The target is a phospholipase from Bacillaceae, possibly just one domain of it.

Target sequence: MPRKRKDRRIRRPGFCVFPGYRYCGPGCSGPGEPINAVDAACRAHDECYRIKKDYCACDRAFLKRLKKLQTPETQEGRHAHTLYQYMKVQKTFTCF

Starting binder: GSSEEFRRLMREFMRLMIEEMKRLEDREGFMEAMFLIFVLIGNGDYDRALEALDYLAEEYGFSKEFVEAMRKLIEFMKENQ

In silico complex, binder last:
């Protein structure tokens, strides 16, 4: 059975790449406090995109921060790793 | 050289990605698909990225031109890693 929101073509605000995250993903922009360090890094990256217009520099800074947050021992660290892999590819485009 | 070929493939892919985002009604689905494929590319899992591209193209209705541009770029990356 199709869900009410899907049938009504209700526009959803953005795409958050991990459950519960508030700032990681296109259009994933809160509200509220970041839920962890990775989410805080995503918020900083969103703000960098909004202010500086130097997307290459924003992506490089984000990658450096994500690299430090990676660990296989926690869900947050595994999310950092997933984002790191994605962002390596995205940086190739924004620094092109 | 291969650097010039990479730049050519990148420009074609970027142009078609922008056009695809404008064409598709389900932008959220498109972005989710791109996220999944880019993660596989970032991990160096090029064969799985190509398989995911084919599957997601059918699921989300990506244009043949976009799929071919992305395939060429992934195949180039695989051959020149």
């Amino acid at each position: 059975m199709p869900r009410k929101r899907k049938d009504r073509r209700i526009r959803r605000p953005g795409f958050c790449v991990f459950p519960g995250y508030r700032y990681c993903g296109p259009g994933c922009s809160g509200p509220g406090e970041p839920i962890n360090a990775v989410d805080a890094a995503c918020r900083a990256h969103d703000e960098c995109y909004r202010i500086k217009k130097d997307y290459c520099a924003c992506d490089r800074a984000f990658l450096k921060r994500l690299k430090k947050l990676q660990t296989p021992e926690t869900q947050e660290g595994r999310h950092a790793h997933t984002l790191y892999q994605y962002m390596k590819v995205q940086k190739t485009f924004t620094c092109f | 050289g291969s650097s010039e070929e990479f730049r050519r493939l990148m420009r074609e892919f970027m142009r078609l990605m922008i056009e695809e985002m404008k064409r598709l009604e389900d932008r959220e689905g498109f972005m989710e698909a791109m996220f999944l494929i880019f993660v596989l590319i970032g991990n160096g899992d090029y064969d799985r990225a190509l398989e995911a591209l084919d599957y997601l193209a059918e699921e989300y209705g990506f244009s043949k031109e976009f799929v071919e541009a992305m395939r060429k770029l992934i195949e180039f990356m695989k051959e020149n890693q």

All the structures and binding outcomes here come from computation, and none has been measured.

Round 1 tries M34I in the binder's second helix, where the methionine has no steady contact with the target. The change is predicted to hurt binding badly, so the starting design remains the incumbent. No reliable pose emerges, and the contacts don't explain why.

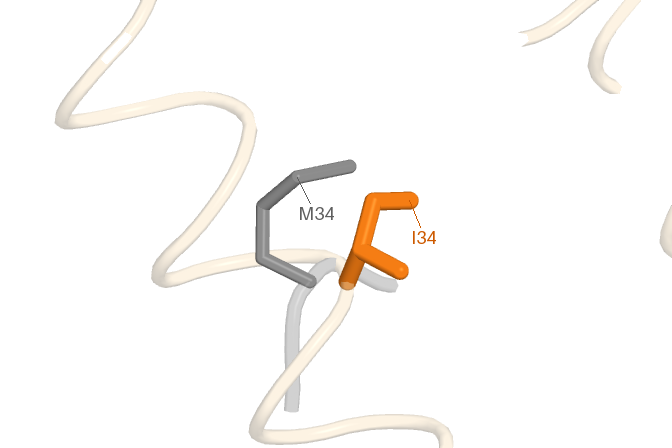
Close-up of M34I, with the old side chain gray and the new one orange; target residues, blue in these views, are too distant to appear here. Dashes in these pictures mark polar contacts in a single prediction; the text goes by what most predictions agree on, which may be fewer bonds.

Round 2 pairs F35A with I41Q, both in helix 2. F35 lies against target F15, V17, T82 and Y86, and I41 against target V89. This form is predicted to perform far worse than the incumbent. The model cannot place it confidently. Both replacements remove hydrophobic surface, so either could be responsible.

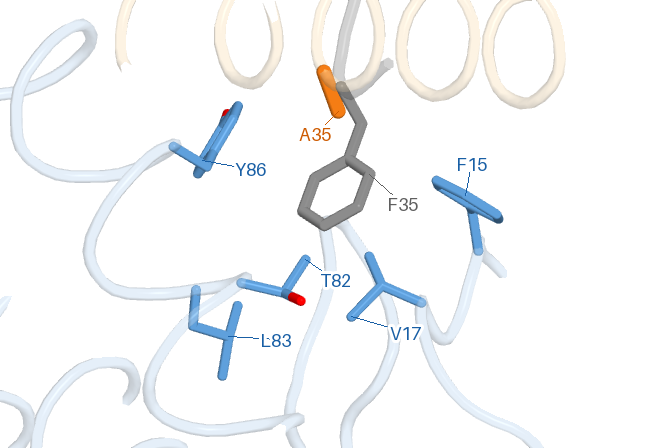
F35A laid onto the earlier pose, with target F15, V17, T82, L83 and Y86.

Round 3 combines E32M and G42L in helix 2. E32 rests on target F15, while the backbone of G42 hydrogen-bonds to target K88. Interaction is expected to be strongly disfavoured, and no dependable pose results. Leucine may crowd the close approach that glycine allows, though the lost charge at 32 could also matter.

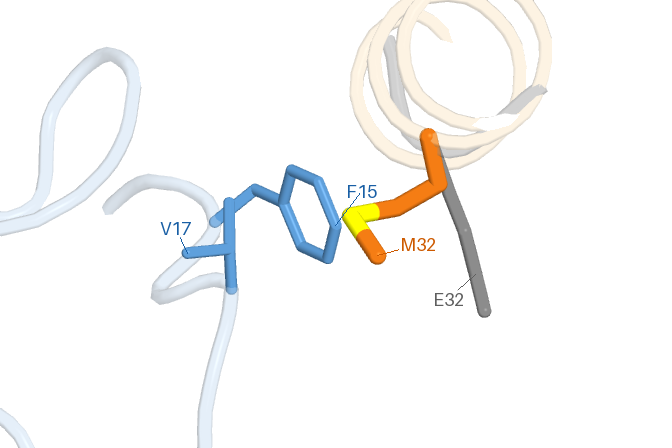
E32M laid onto the earlier pose, near target F15 and V17.

Round 4 brings R7K in helix 1 and M31D in helix 2. R7 touches target F96, and M31 touches target P26. The pair is predicted to help binding and becomes the incumbent. K7 keeps F96, D31 meets both P26 and target F15, and binder E28 loses target R12. An acid may suit the target's generally basic N-terminal region, but no salt bridge appears, and the credit can't be divided.

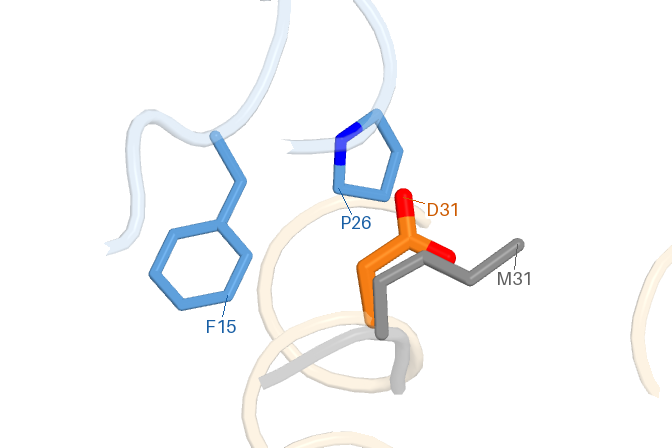
M31D beside target F15 and P26.

Round 5 tests F38Y alone, at a helix 2 position nestled against target Y86, V89 and F93. The tyrosine form performs better than the incumbent in the prediction and takes its place. Its partners are unchanged. Presumably the ring preserves the packing while the hydroxyl suits the patch's polar edge, although no new hydrogen bond is seen.

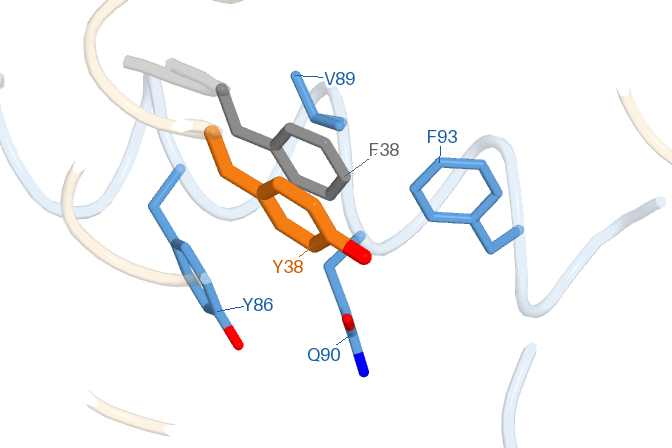
F38Y among target Y86, V89, Q90 and F93.

Round 6 makes F35Q and N43T in helix 2. F35 covers the target patch from F15 and V17 to T82 and Y86, and N43 touches target Q85. Modelled interaction is heavily disfavoured, with no trustworthy pose. This is another setback involving loss of the ring at 35, which suggests the patch wants a large hydrophobe, though N43T may contribute.

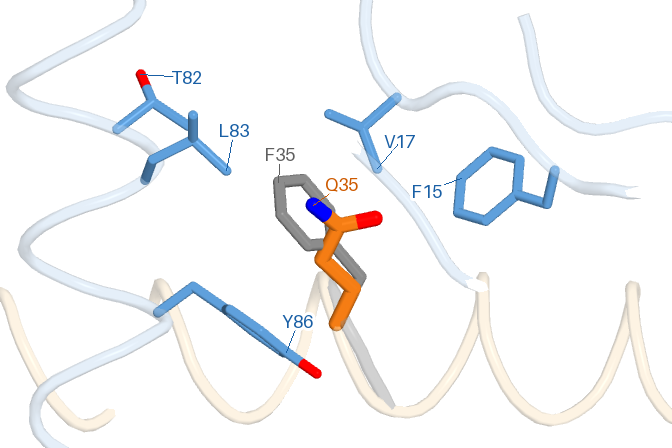
F35Q laid onto the earlier pose, with target F15, V17, T82, L83 and Y86.

Round 7 shortens the binder's acid next to target F15 with E32D. The change is predicted to hurt binding severely. D32 still touches F15, so the contacts offer little explanation. Since the charge is retained, glutamate's extra reach or its greater preference for helices may be what counts.

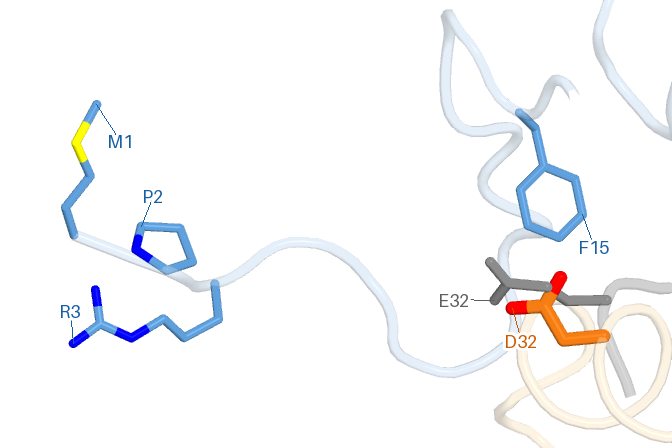
E32D with target M1, P2, R3 and F15.

Round 8 carries M34I, V39T and N43L, all in helix 2. In the incumbent, M34 grazes target Y86, V39 sits on target T82 and Y86, and N43 meets target Q85. This form is computed to outperform the incumbent and replaces it. I34 still just brushes Y86, T39 lightly touches T82, Q85 and Y86, and L43 lies on Q85. Binder F35 gains target L83, and binder Y38 gains target Q90, so the helix may be seating more snugly. No single replacement can claim the gain, but M34I, so costly alone in round 1, is evidently acceptable in this setting.

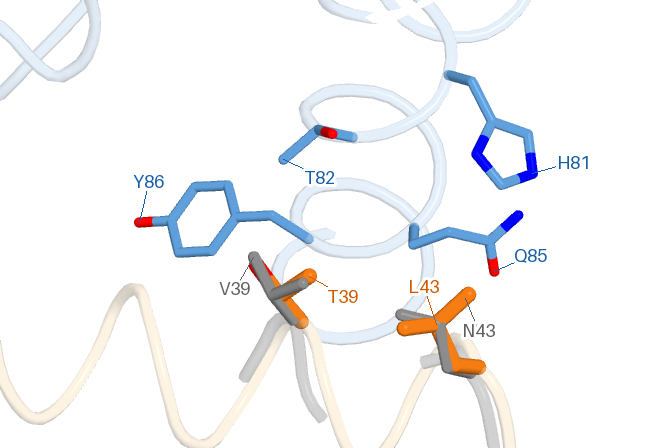
V39T and N43L facing target H81, T82, Q85 and Y86.

Round 9 tries K7R, E32L and L43H, at positions touching target F96, F15 and Q85 respectively. Interaction is predicted to be strongly disfavoured. Each keeps its partner, L32 adds target P26, and binder E28 picks up F15. However, binder F35 loses both F15 and target T82, and that disturbance of central packing may outweigh the additions.

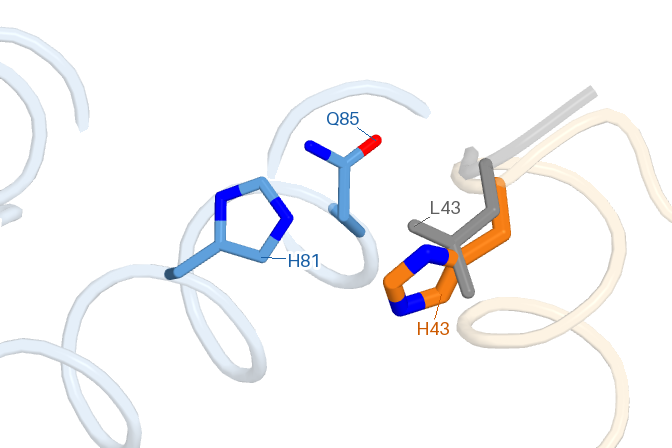
L43H near target H81 and Q85.

Round 10 combines R11E in helix 1 with E32L and Y38F. R11 lies on target F96, E32 on target F15, and Y38 on target Y86, V89, Q90 and F93. The set is expected to hurt binding greatly, and its placement is uncertain. Y38F undoes the round 5 gain, but losing E32 or reversing the charge beside the target's C-terminus could be just as harmful.

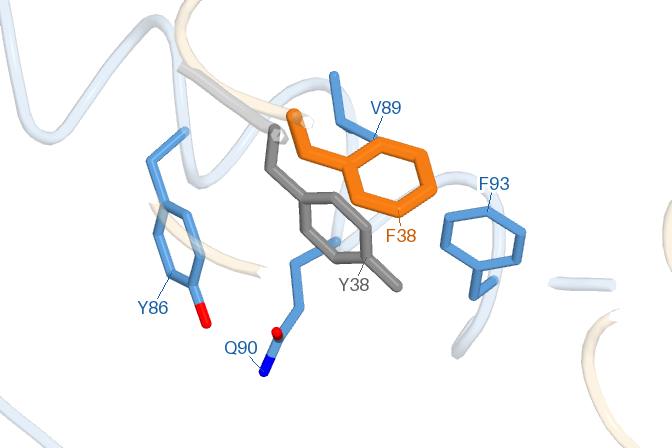
Y38F laid onto the earlier pose, with target Y86, V89, Q90 and F93.

Round 11 makes F6S in helix 1, where the phenylalanine only skims target T92. The serine form performs far worse than the incumbent in the model, which finds no convincing pose. So slight a contact hardly explains this, and the ring may instead support the binder's own helix packing.

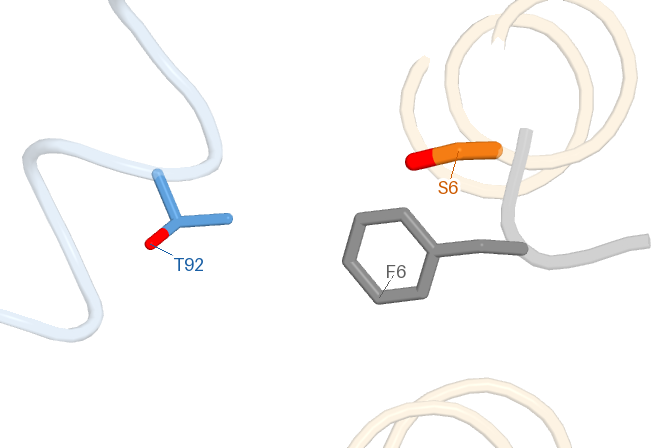
F6S next to target T92.

Round 12 tests M70F in helix 4, at a position without lasting target contact. Predicted interaction is essentially unaffected, and the incumbent stays. F70 doesn't engage the target either, so this looks like a tolerated hydrophobic swap away from the interface.

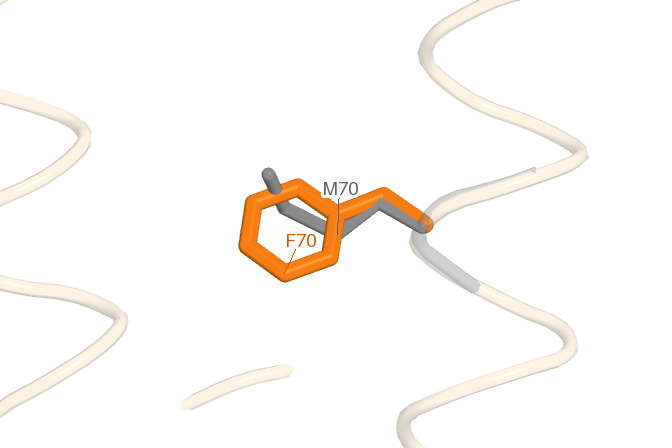
M70F, with no target residue near enough to draw.

Round 13 tries E32Q alone, again at the binder position beside target F15. The change is predicted to hurt binding sharply, leaving no credible pose. Glutamine has about the same reach but no charge. Together with E32D, this suggests that both length and charge matter, perhaps because of the basic target residues in that region.

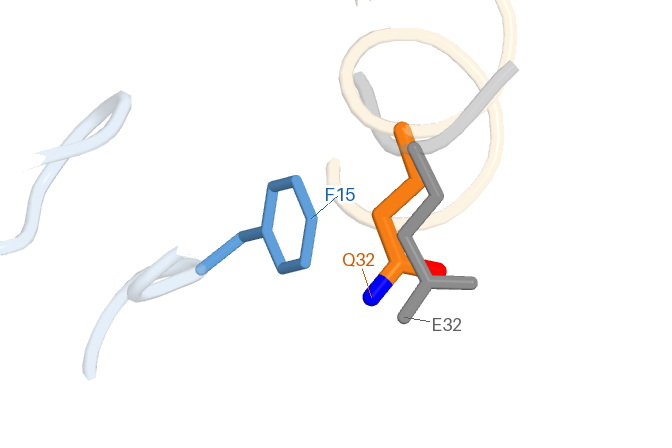
E32Q laid onto the earlier pose, beside target F15.

Round 14 groups I34T, Y38F and T39N in helix 2. I34 brushes target Y86, Y38 lies across target Y86, V89, Q90 and F93, and T39 lightly meets target T82, Q85 and Y86. This form is predicted to fall far below the incumbent and cannot be placed reliably. Losing the hydroxyl at 38 may combine with a less stable helix, but the effects can't be separated.

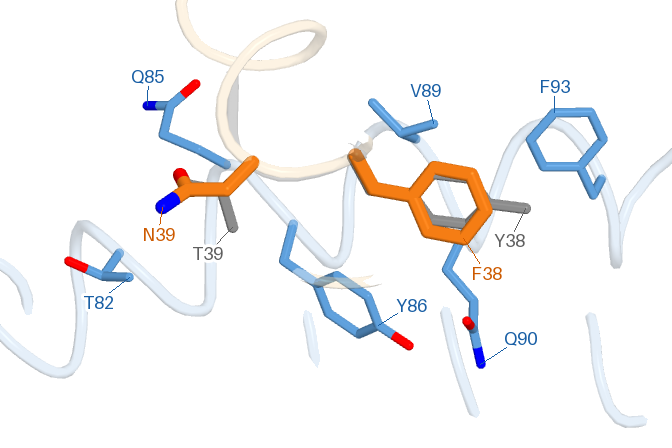
Y38F and T39N laid onto the earlier pose, with target T82, Q85, Y86, V89, Q90 and F93.

Round 15 joins D31Y and Y38F with L73M in helix 4. D31 touches target P26, while Y38 and L73 share target F93. Computed interaction is heavily disfavoured, and the pose is unresolved. The variant gives up residues from two earlier gains, including a small acid traded for a bulky ring, so there are several plausible causes.

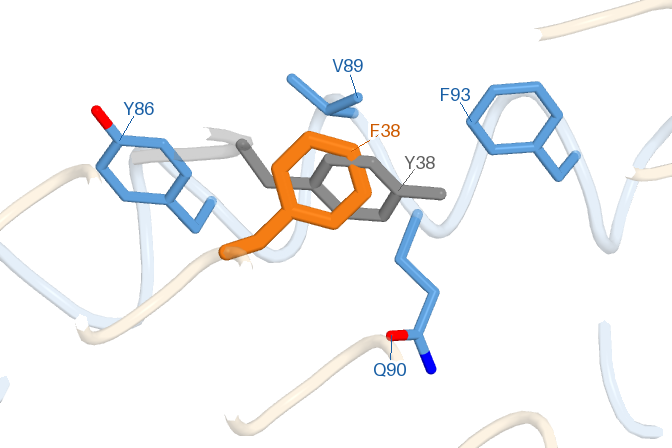
Y38F with target Y86, V89, Q90 and F93.

Round 16 puts S3K and M10K into helix 1. S3 has no regular target partner, whereas M10 contacts target T92, F93 and F96. The pair is predicted to be roughly neutral for binding and is not carried forward. K3 stays clear of the target, and K10 keeps F93 and F96 but not T92, probably using its aliphatic stem much as methionine does. Binder L24 and E25 gain backbone hydrogen bonds to target R12, and binder E28 meets target P13, while binder Y38 loses target Q90. These shifts may cancel out.

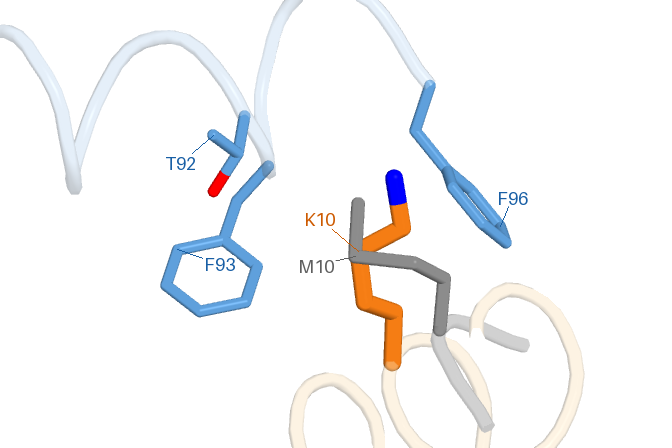
M10K against target T92, F93 and F96.

Round 17 tries K7R, F13W and L43Q. In helix 1, K7 touches target F96 and F13 touches target F93, while L43 in helix 2 rests on target Q85. This form is predicted to perform far worse than the incumbent. The pose shifts: W13 retains F93, but R7 and Q43 lose steady contact, and binder F35 loses target F15 and L83. The larger indole may push the binder out of position, though the other replacements could share the blame.

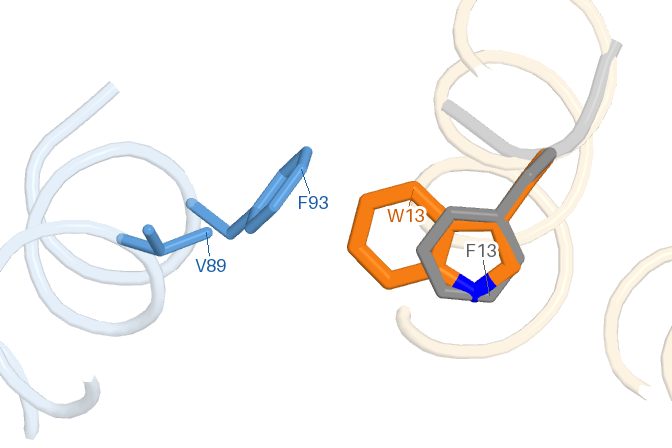
F13W with target V89 and F93, the old binder laid onto the new pose.

The best design overall is the one from round 8, carrying R7K, M31D, M34I, F38Y, V39T and N43L. It is predicted to bind far better than the starting design, and its modelled interface is confident.

Final binder: GSSEEFKRLMREFMRLMIEEMKRLEDREGFDEAIFLIYTLIGLGDYDRALEALDYLAEEYGFSKEFVEAMRKLIEFMKENQ

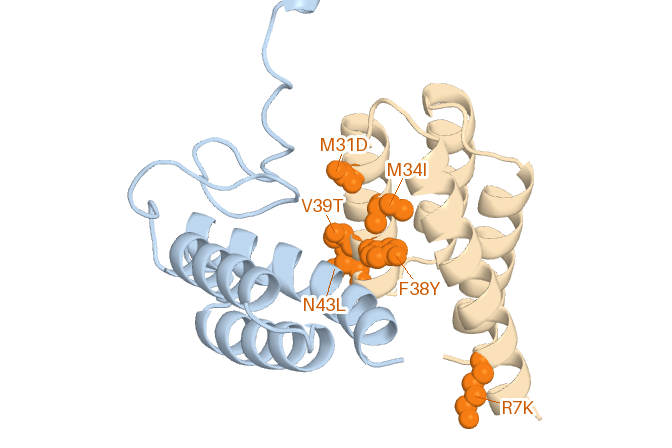
The whole final complex, with the target pale blue, the binder pale orange, and side chains that differ from the start as orange spheres.

For this target, the predictions favour a binder that covers the helical face from T82 to F93 and reaches the loop residues F15, V17, P26 and F96. Binder helix 2 carries the centre, with a large hydrophobic ring at 35 spanning target F15, V17, T82, L83 and Y86, and tyrosine preferred over phenylalanine at 38. Binder I41 covers target V89, and G42 hydrogen-bonds through its backbone to target K88. Binder M10, F13, M14 and L73 surround target F93, while the long side chains of K7 and R11 lie against target F96.

At the edges, the predictions favour glutamate specifically at binder position 32. D31 and L43 also fit, although both arrived with other replacements. Positions 3, 10 and 70 show some latitude.

The clearest things to avoid are shortening or neutralising E32 and swapping binder F6 for a small polar residue. Stripping the ring from 35, or adding bulk at 13 or 42, also looks unfavourable in the models, though those were tested only in combination.